# An antibody Fv against a Woesebacteria four-helix bundle

The binder covers a mostly helical surface of a four-helix bundle protein from Candidatus Woesebacteria, where hydrophobic side chains lie beside charged ones and a loop near the N-terminus. All structures and binding effects here come from computation, not measurement.

Target: MSSSFGGIPRSLERGGCHKITKKFPKDELYGVISQLRRASSSVPANIVEGFYRHSTKELINFLFNARGSTGEVIYFLLLSKDLGYIDQERYIKMREKCELLAMSINALINSLNKK

Starting Fv: VH: QVQLQQPGAELVKPGASVRLSCKASGYTYNIYYIYWVRQRPGQGLQSIGGILFGLGDANFNERFKTKATLTVDKSSSIAYLQLNSLTSEDSAVYYCTRLDFLDPDGRPPYWGQGTLVTVSA VL: DIQMTQTTSSLSASLGDRVTISCRASQDVRHFLNWYQQKPDGTVKLLIYYADELHSGVSSRFSGSGSGTDYSLTIKNLEQEDIATYFCQQAYGFLLTFGGGTKLEIK

Modelled complex:
């Protein structure tokens, strides 16, 4: 039986953050746009890589990295709102989704530590 | 292309136990939740509980804490619901549903077709 | 547990009508609220997620609204195929929970 290793869910790293940054000023291409896209892509990338590892300790380390990247997304969303690139309503919506994801990552880390 | 496969029916006697399966298919190594939901004839959906597939942690609706056990087999991608001490009140359709941990737009709704459990003497 | 309430268990309407189905949560679910359609054959389909986002392939006759504890599903231009039971479901809490359902009938 063959298995697909290219079946990574792609919508997280390309969803809201990639879409909203298309409307940002072009002079942010290497600033806020780049940082927001990098951070949002790092979240799923770390989770998937941790899942490919063999030890619980390694998985936890990658989950810490994913949680850190989620925090970076929240920060750059706030900065984007403060600079006027997204409005308050969009910022709150995206922040709420990121916060729920962070809560899920935290719950997983805590469960793995108790084992 | 996530699919959840459930057997169509189970016939069991009162007082017995039954173990229902939900096989997830799709080429993914993500961590996800499998939730179990029952629907008695003519009634709404009742949440039984959910299990985080990667870890085996389970949460139960208080009503089902002693009735149900949730387990997973990671190697075969099968989640199990075991129901104990069955009575006629447990006759229902039992659905499994899956939420991917990494869904960026919320909780995508992958549902099995349900297993009809009939408890009769 | 977060309890979900749909006080209207059955609703009758005519073809072409606009109907609204209500759902209330026992606490703020922060827009993590989904709507499902269950056909008479038992098939369950997602309609709306995150309170107001239309799931791929779902008719734009369906829309969702609300915030906090109060949410609604609206069906415009009711069609025969819309005869079903409609459930809300919260995804904020660790344990997913459902409303009791609202059965939509054609009069």
């Amino acid at each position: 039986m063959s298995s697909s290793f290219g079946g990574i869910p792609r919508s997280l790293e390309r969803g809201g953050c990639h879409k909203i940054t298309k409307k940002f000023p072009k002079d942010e291409l290497y600033g806020v746009i780049s940082q927001l896209r990098r951070a949002s892509s790092s979240v799923p990338a770390n989770i998937v890589e941790g899942f490919y590892r063999h030890s619980t300790k390694e998985l936890i380390n990658f989950l810490f990295n994913a949680r850190g990247s989620t925090g970076e997304v929240i920060y750059f969303l706030l900065l984007s709102k403060d600079l006027g690139y997204i409005d308050q309503e969009r910022y709150i919506k995206m922040r709420e989704k990121c916060e729920l994801l962070a809560m899920s990552i935290n719950a997983l880390i805590n469960s793995l530590n108790k084992k | 292309q996530v699919q959840l496969q459930q057997p169509g029916a189970e016939l069991v006697k009162p007082g017995a136990s039954v173990r229902l399966s939900c096989k997830a298919s799709g080429y993914t190594y993500n961590i996800y939740y499998i939730y179990w939901v029952r629907q008695r004839p003519g009634q709404g959906l009742q949440s039984i509980g959910g299990i985080l597939f990667g870890l085996g942690d389970a949460n139960f609706n208080e009503r089902f804490k002693t009735k149900a056990t949730l387990t997973v087999d990671k190697s075969s991608s099968i989640a199990y619901l075991q129901l104990n001490s069955l009575t006629s009140e447990d006759s229902a359709v039992y659905y499994c549903t899956r939420l991917d941990f990494l869904d960026p737009d919320g909780r995508p709704p992958y549902w099995g077709q349900g297993t009809l459990v009939t408890v009769s003497a | 547990d977060i309890q979900m309430t749909q006080t209207t268990s059955s609703l009758s309407a005519s073809l072409g009508d606009r109907v609204t189905i209500s759902c209330r949560a026992s606490q703020d679910v922060r827009h993590f609220l989904n709507w499902y359609q269950q056909k008479p054959d038992g098939t369950v389909k997602l309609l709306i997620y995150y309170a107001d986002e239309l799931h791929s392939g779902v008719s734009s006759r369906f829309s969702g609204s609300g915030s906090g504890t109060d949410y609604s599903l609206t069906i415009k231009n009711l069609e025969q195929e819309d005869i079903a039971t409609y459930f809300c479901q919260q995804a904020y809490g660790f344990l997913l929970t459902f409303g009791g359902g609202t059965k939509l009938e054609i009069k």

Numbering is sequential along each chain. Binder residues are labelled heavy or light, and unlabelled ones belong to the target. Each mutant is built on and compared with the template, the best design so far.

## Heavy Gly54→Ile, light Ala91→Gly

Heavy Gly54, in CDR-H2, has no stable contact, and light Ala91 grazes target Leu100. Carrying both mutations, the binder is predicted to bind better than the starting design and becomes the template. Heavy Ile54 packs against Phe51, light Gly91 still grazes Leu100, and light His31 and light Tyr50 gain hydrogen bonds to Glu96. Covering an aromatic ring with a branched hydrocarbon plausibly helps, though neither mutation is tested alone.

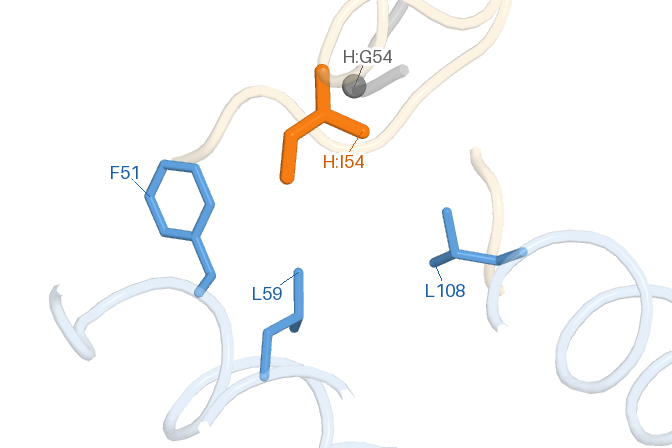
Heavy Gly54→Ile near target Phe51, Leu59 and Leu108, with the old side chain gray, the new one orange and the target's residues blue. The close-ups each come from a single predicted structure, whose polar contacts are dashed; a bond that most other predictions lack is treated as absent in the text.

## Heavy Tyr29→Leu, Asp103→Tyr, Gly106→Thr; light Arg30→Tyr

Heavy Tyr29 rests on Phe5 and Phe51, heavy Asp103 brushes Pro9, heavy Gly106 brushes Leu100, and light Arg30 pairs with Glu99. Here predicted binding is greatly diminished. The mutant cannot be placed reliably, so a lost salt bridge or a crowded CDR-H3 is only conjecture.

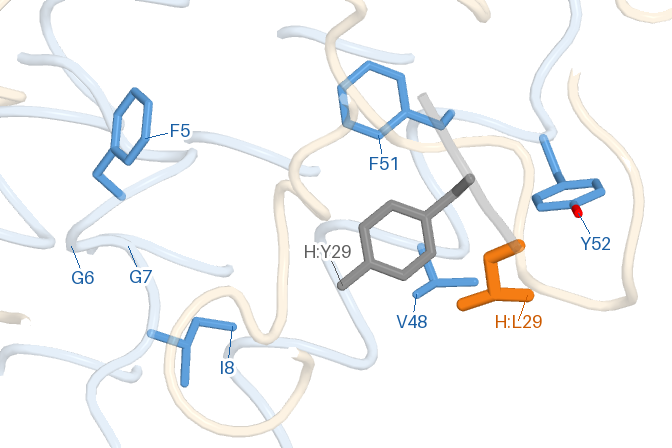
Heavy Tyr29→Leu near target Phe5, Val48, Phe51 and Tyr52.

## Heavy Arg98→Leu, Phe101→Met, Asp103→Pro; light Phe32→Gly

Heavy Phe101 lies against Ile47, Ser104, Ile105 and Leu108, and light Phe32 against Glu96, Lys97 and Leu100. Heavy Arg98 and heavy Asp103 just reach Gly6 and Pro9, respectively. The set is likely detrimental to binding. The pose shifts, all four new residues make marginal contact at most, and heavy Asp105 loses its salt bridge to Lys97. Removing both rings probably costs too much packing.

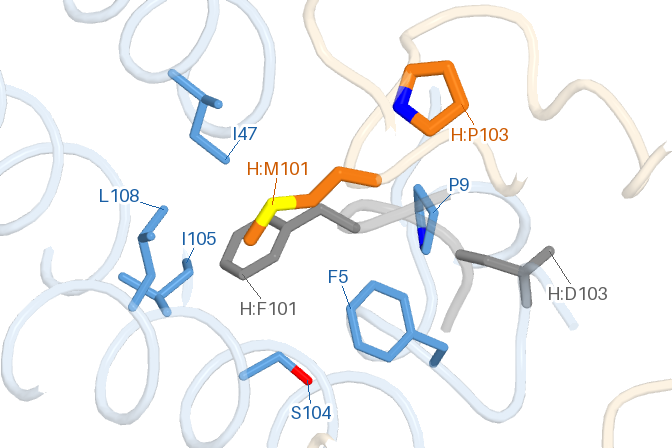
Heavy Phe101→Met and Asp103→Pro near target Pro9, Ile47, Ile105 and Leu108.

## Heavy Tyr29→Glu, Leu55→Ile

Heavy Tyr29 contacts Phe5 and Phe51, while heavy Leu55 lies on Leu108, Leu112 and Lys115. Per the model, the pair probably boosts affinity, and it enters the template. Heavy Glu29 has no lasting contact, but the pose shifts and both heavy Ile55 and heavy Leu52 meet Phe51. The tyrosine is thus dispensable here, perhaps because CDR-H2 takes over covering Phe51.

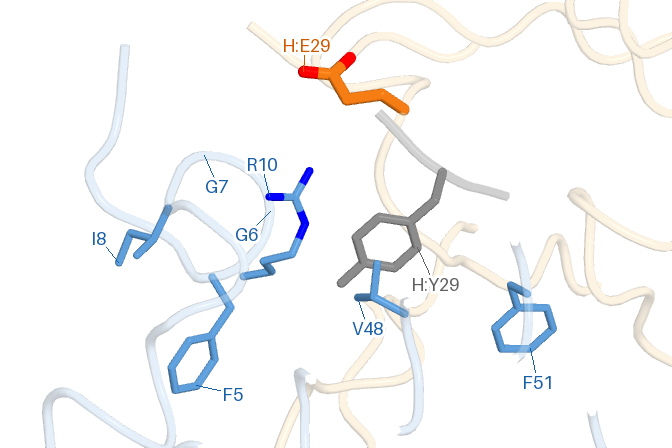
Heavy Tyr29→Glu near target Phe5, Arg10, Val48 and Phe51.

## Heavy Ile55→Tyr, Asp57→Val; light Phe32→His, Ser56→Ala

Heavy Ile55 touches Phe51, and heavy Asp57 hydrogen-bonds to Ser111 and pairs with Lys115. Light Phe32 covers Glu96, Lys97 and Leu100, while light Ser56 has no partner. The prediction for this mutant is affinity-reducing. Heavy Tyr55 adds packing on Leu59 and Leu112, but heavy Val57 cannot make the polar bonds. Light His32 keeps Leu100 and bonds to the Glu96 backbone, leaving Lys97. Those losses may outweigh the gains, as may light Arg30 approaching the like-charged Arg95.

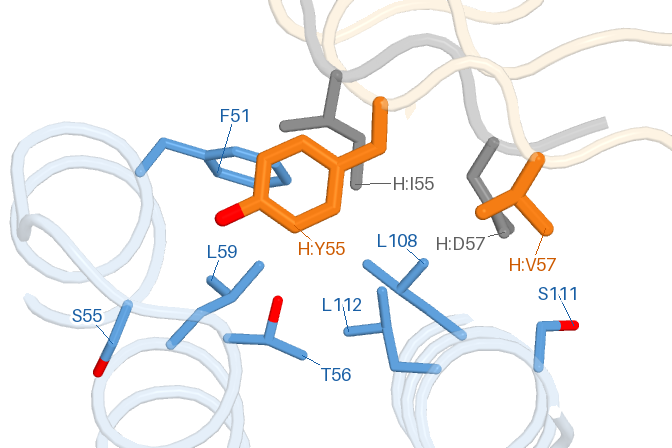
Heavy Ile55→Tyr and Asp57→Val near target Phe51, Leu59, Ser111 and Leu112.

## Heavy Tyr110→Glu, light Tyr50→Asp

Heavy Tyr110 has no regular contact, whereas light Tyr50 lies along Lys93 and Lys97 and hydrogen-bonds to Glu96. Should the binder carry both mutations, its affinity is expected to fall. It adopts a different pose, with heavy Glu110 unengaged and light Asp50 paired with Lys97. A salt bridge may be a poor trade for a ring lying against the lysines' hydrocarbon stems.

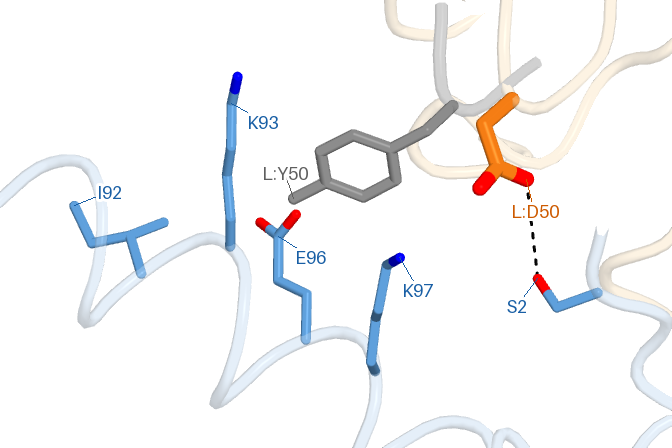
Light Tyr50→Asp near target Lys93, Glu96 and Lys97.

## Heavy Asp57→Gly; light Phe32→Trp, Tyr92→Phe, Phe94→Lys

Heavy Asp57 engages Ser111 and Lys115. Light Phe32 sits on Glu96, Lys97 and Leu100, light Tyr92 on Met103, and light Phe94 on Ala107. With these mutations, the binder is severely impaired in predicted binding. No trustworthy pose emerges to show why, though extra bulk and a charge replacing hydrophobic packing are both candidates.

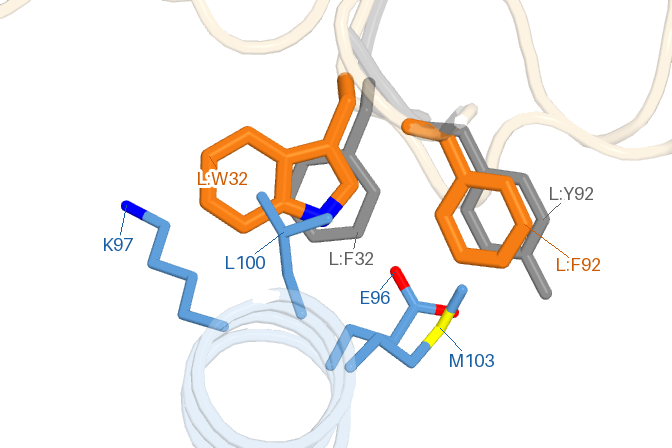
Light Phe32→Trp and Tyr92→Phe, laid onto the template's pose, near target Glu96, Lys97, Leu100 and Met103.

## Heavy Asn59→Leu, Arg98→Lys, Asp105→Tyr; light Arg30→Lys

Heavy Asn59 hydrogen-bonds to Ser111, and heavy Arg98 has no stable partner. Heavy Asp105 and light Arg30 form salt bridges with Lys97 and Glu99, respectively. Computed binding is sharply diminished by this set. Heavy Leu59 and heavy Lys98 are unengaged, heavy Tyr105 packs and hydrogen-bonds with Lys97, and light Lys30 rests on Glu96. Losing both charge pairs and the Ser111 bond probably contributes.

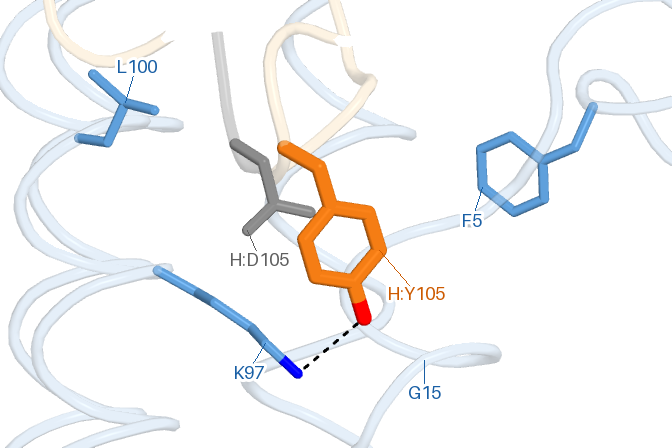
Heavy Asp105→Tyr near target Lys97 and Leu100.

## Heavy Asn30→Ile, Leu99→Arg, Pro104→Ile, Pro108→Asn

Heavy Asn30 skims Gly6 and Ile8, and heavy Pro104 packs against Leu12 and Lys97. Heavy Leu99 and heavy Pro108 have no consistent contacts. Together the mutations are likely beneficial for binding, and the mutant becomes the template. In a shifted pose, heavy Ile30 meets Val48, Phe51 and Tyr52, and heavy Ile104 meets Lys97 and Leu101, while the other new residues remain unengaged. Light Asp52 gains a salt bridge to Lys93, although heavy Leu52 loses packing. The isoleucines suit these hydrophobic patches, but the credit cannot be divided.

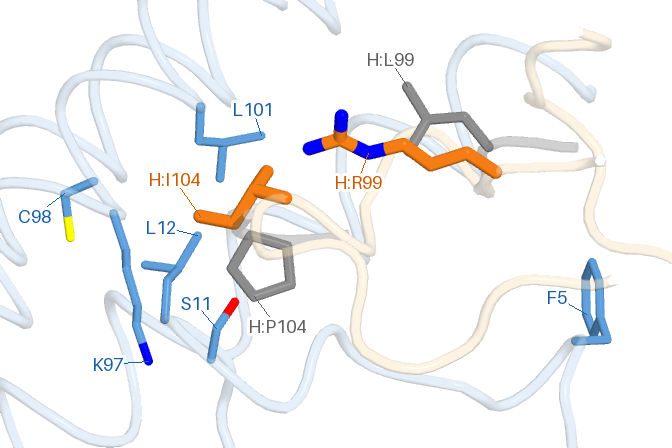
Heavy Pro104→Ile and Leu99→Arg near target Leu12, Lys97 and Leu101.

## Heavy Tyr27→Thr, Asp105→Asn

Heavy Tyr27 lightly touches Ser4, Phe5 and Gly6, and heavy Asp105 pairs with Lys97. The model suggests that these mutations lower affinity. Heavy Thr27 loses contact, and heavy Asn105 only brushes Lys97. Asparagine keeps aspartate's shape without its charge, so the missing salt bridge is the likelier cause.

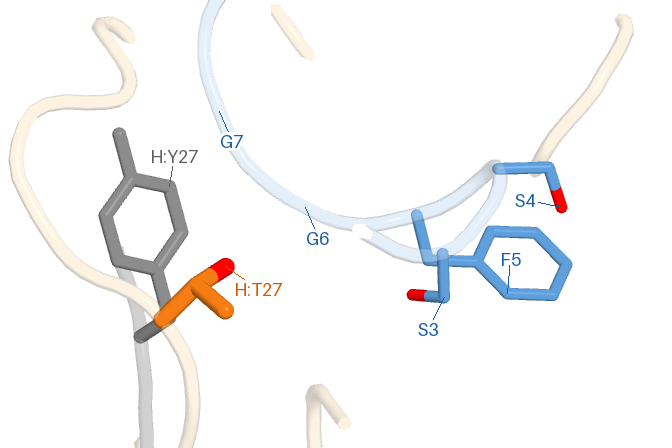
Heavy Tyr27→Thr near target Ser4, Phe5 and Gly6.

## Heavy Asp57→Trp, Tyr110→Arg

Heavy Asp57 bonds with Ser111 and Lys115, and heavy Tyr110 has no partner. This pair is predicted to be roughly affinity-neutral, so the template stays. Heavy Trp57 lies on Ala107 and Ser111, and heavy Arg110 remains unengaged. The broad ring's packing may offset the lost polar bonds.

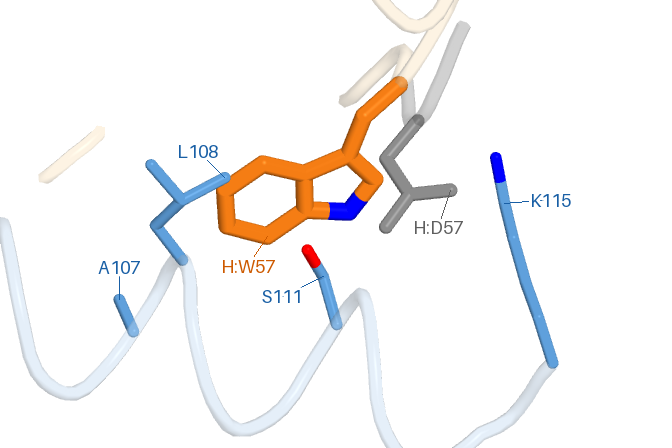
Heavy Asp57→Trp near target Ala107, Ser111 and Lys115.

## Heavy Leu52→Met, light Phe32→Leu

Heavy Leu52 now only grazes Leu108, while light Phe32 spans Glu96, Lys97 and Leu100. If the binder carries both mutations, its affinity is expected to hold about steady, and neither is kept. Heavy Met52 packs on Leu108, light Leu32 retains only Leu100, and light Glu53 pairs with Lys93 and Lys97. Gains and losses seem to cancel.

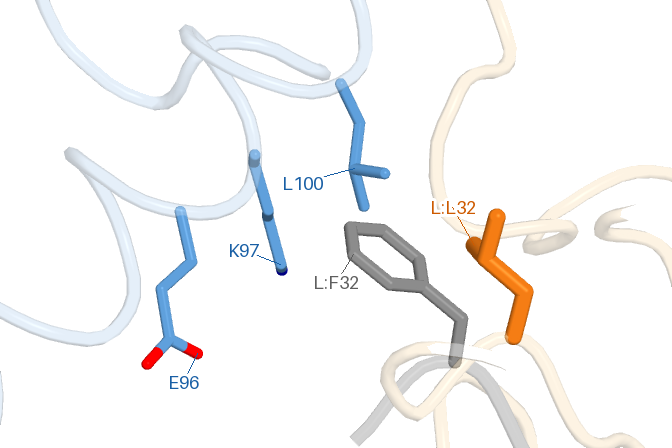
Light Phe32→Leu near target Glu96, Lys97 and Leu100.

## Heavy Tyr27→Lys, Asp57→Pro, Leu102→Asn; light Tyr50→Leu

Heavy Tyr27 skims the N-terminal loop, heavy Asp57 engages Ser111 and Lys115, and heavy Leu102 sits against Pro9 and Pro44. Light Tyr50 packs and hydrogen-bonds among Lys93, Glu96 and Lys97. So mutated, the binder is predicted to bind far more weakly. Its pose is too uncertain to read, but several separate anchors have been changed at once.

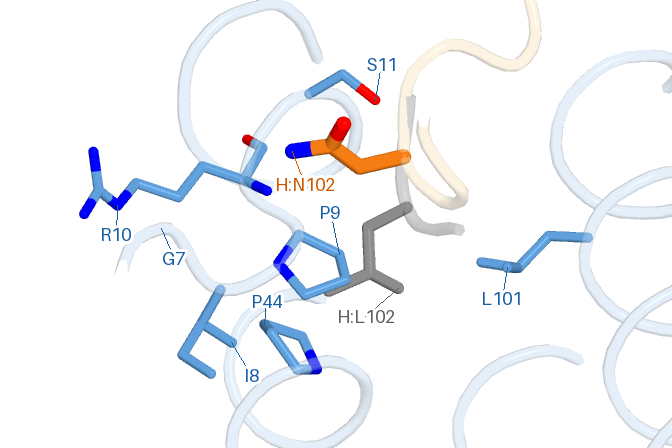
Heavy Leu102→Asn near target Pro9, Pro44 and Leu101.

## Heavy Ile54→Trp, Leu102→Val

Heavy Ile54 touches Phe51, and heavy Leu102 touches Pro9 and Pro44. Modelled binding is essentially unaffected by the pair, and the template is retained. Heavy Trp54 stays on Phe51, though heavy Ile30 loses Phe51 and Tyr52. Heavy Val102 contacts Pro44 and Ile47. Both sites appear to tolerate hydrophobic side chains of different sizes.

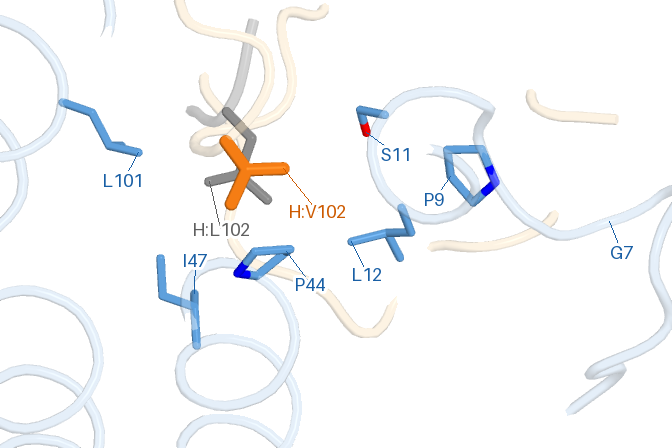
Heavy Leu102→Val near target Pro9, Pro44 and Ile47.

## Heavy Ile30→Leu, Ile104→Lys; light Phe32→Asp, Asp52→His

Heavy Ile30 covers Val48, Phe51 and Tyr52, and heavy Ile104 covers Lys97 and Leu101. Light Phe32 rests on Glu96, Lys97 and Leu100, and light Asp52 pairs with Lys93. The combination is likely very detrimental to binding. Heavy Leu30 keeps only Val48, light Asp32 disengages, and light His52 scarcely reaches Lys93. Heavy Lys104 bonds to Ser104 but lies against Leu100 and Leu101. Lost packing and charge in hydrophobic surroundings probably both count.

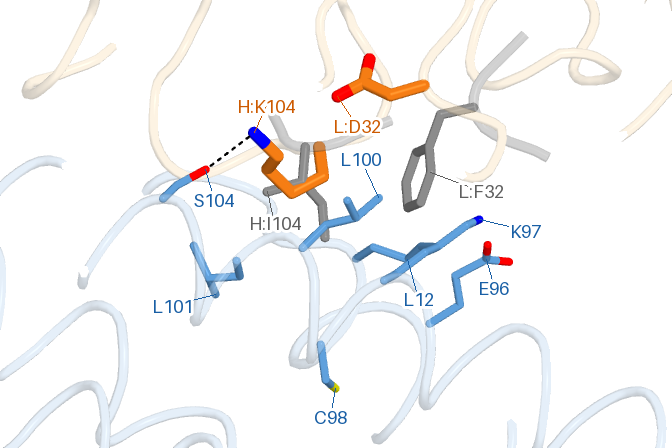
Heavy Ile104→Lys and light Phe32→Asp near target Glu96, Lys97, Leu100, Leu101 and Ser104.

## What this target wants from a binder

The best design carries heavy Tyr29→Glu, Asn30→Ile, Gly54→Ile, Leu55→Ile, Leu99→Arg, Pro104→Ile and Pro108→Asn, plus light Ala91→Gly. It is predicted to bind far better than the starting Fv, with a confidently modelled interface.

Final Fv: VH: QVQLQQPGAELVKPGASVRLSCKASGYTEIIYYIYWVRQRPGQGLQSIGGILFIIGDANFNERFKTKATLTVDKSSSIAYLQLNSLTSEDSAVYYCTRRDFLDIDGRNPYWGQGTLVTVSA VL: DIQMTQTTSSLSASLGDRVTISCRASQDVRHFLNWYQQKPDGTVKLLIYYADELHSGVSSRFSGSGSGTDYSLTIKNLEQEDIATYFCQQGYGFLLTFGGGTKLEIK

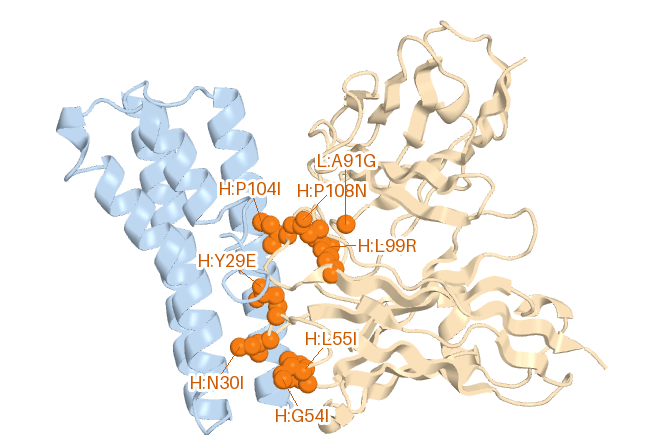
The final complex, with the target pale blue, the binder pale orange and side chains that differ from the start as orange spheres.

The predictions favor hydrophobic cover for target Phe51 and its neighbors, supplied by isoleucines at heavy 30, 31 and 54. In CDR-H3 they favor heavy Phe101 against Ile105 and Leu108, an aliphatic heavy 102 on Pro44, and heavy Ile104 on Leu101.

Along target Lys93, Glu96, Lys97 and Leu100, they favor packing combined with complementary charge: light Tyr50, a sizeable hydrophobe at light 32, and aspartates at heavy 105 and light 52. Heavy 57 can offer aspartate to Ser111 and Lys115, or apparently tryptophan packing instead.

Although mutations were always tested in groups, the predictions argue against neutralizing heavy Asp105, stripping the ring from heavy Phe101 or light Tyr50, and putting tiny or charged residues where the target needs hydrophobic cover.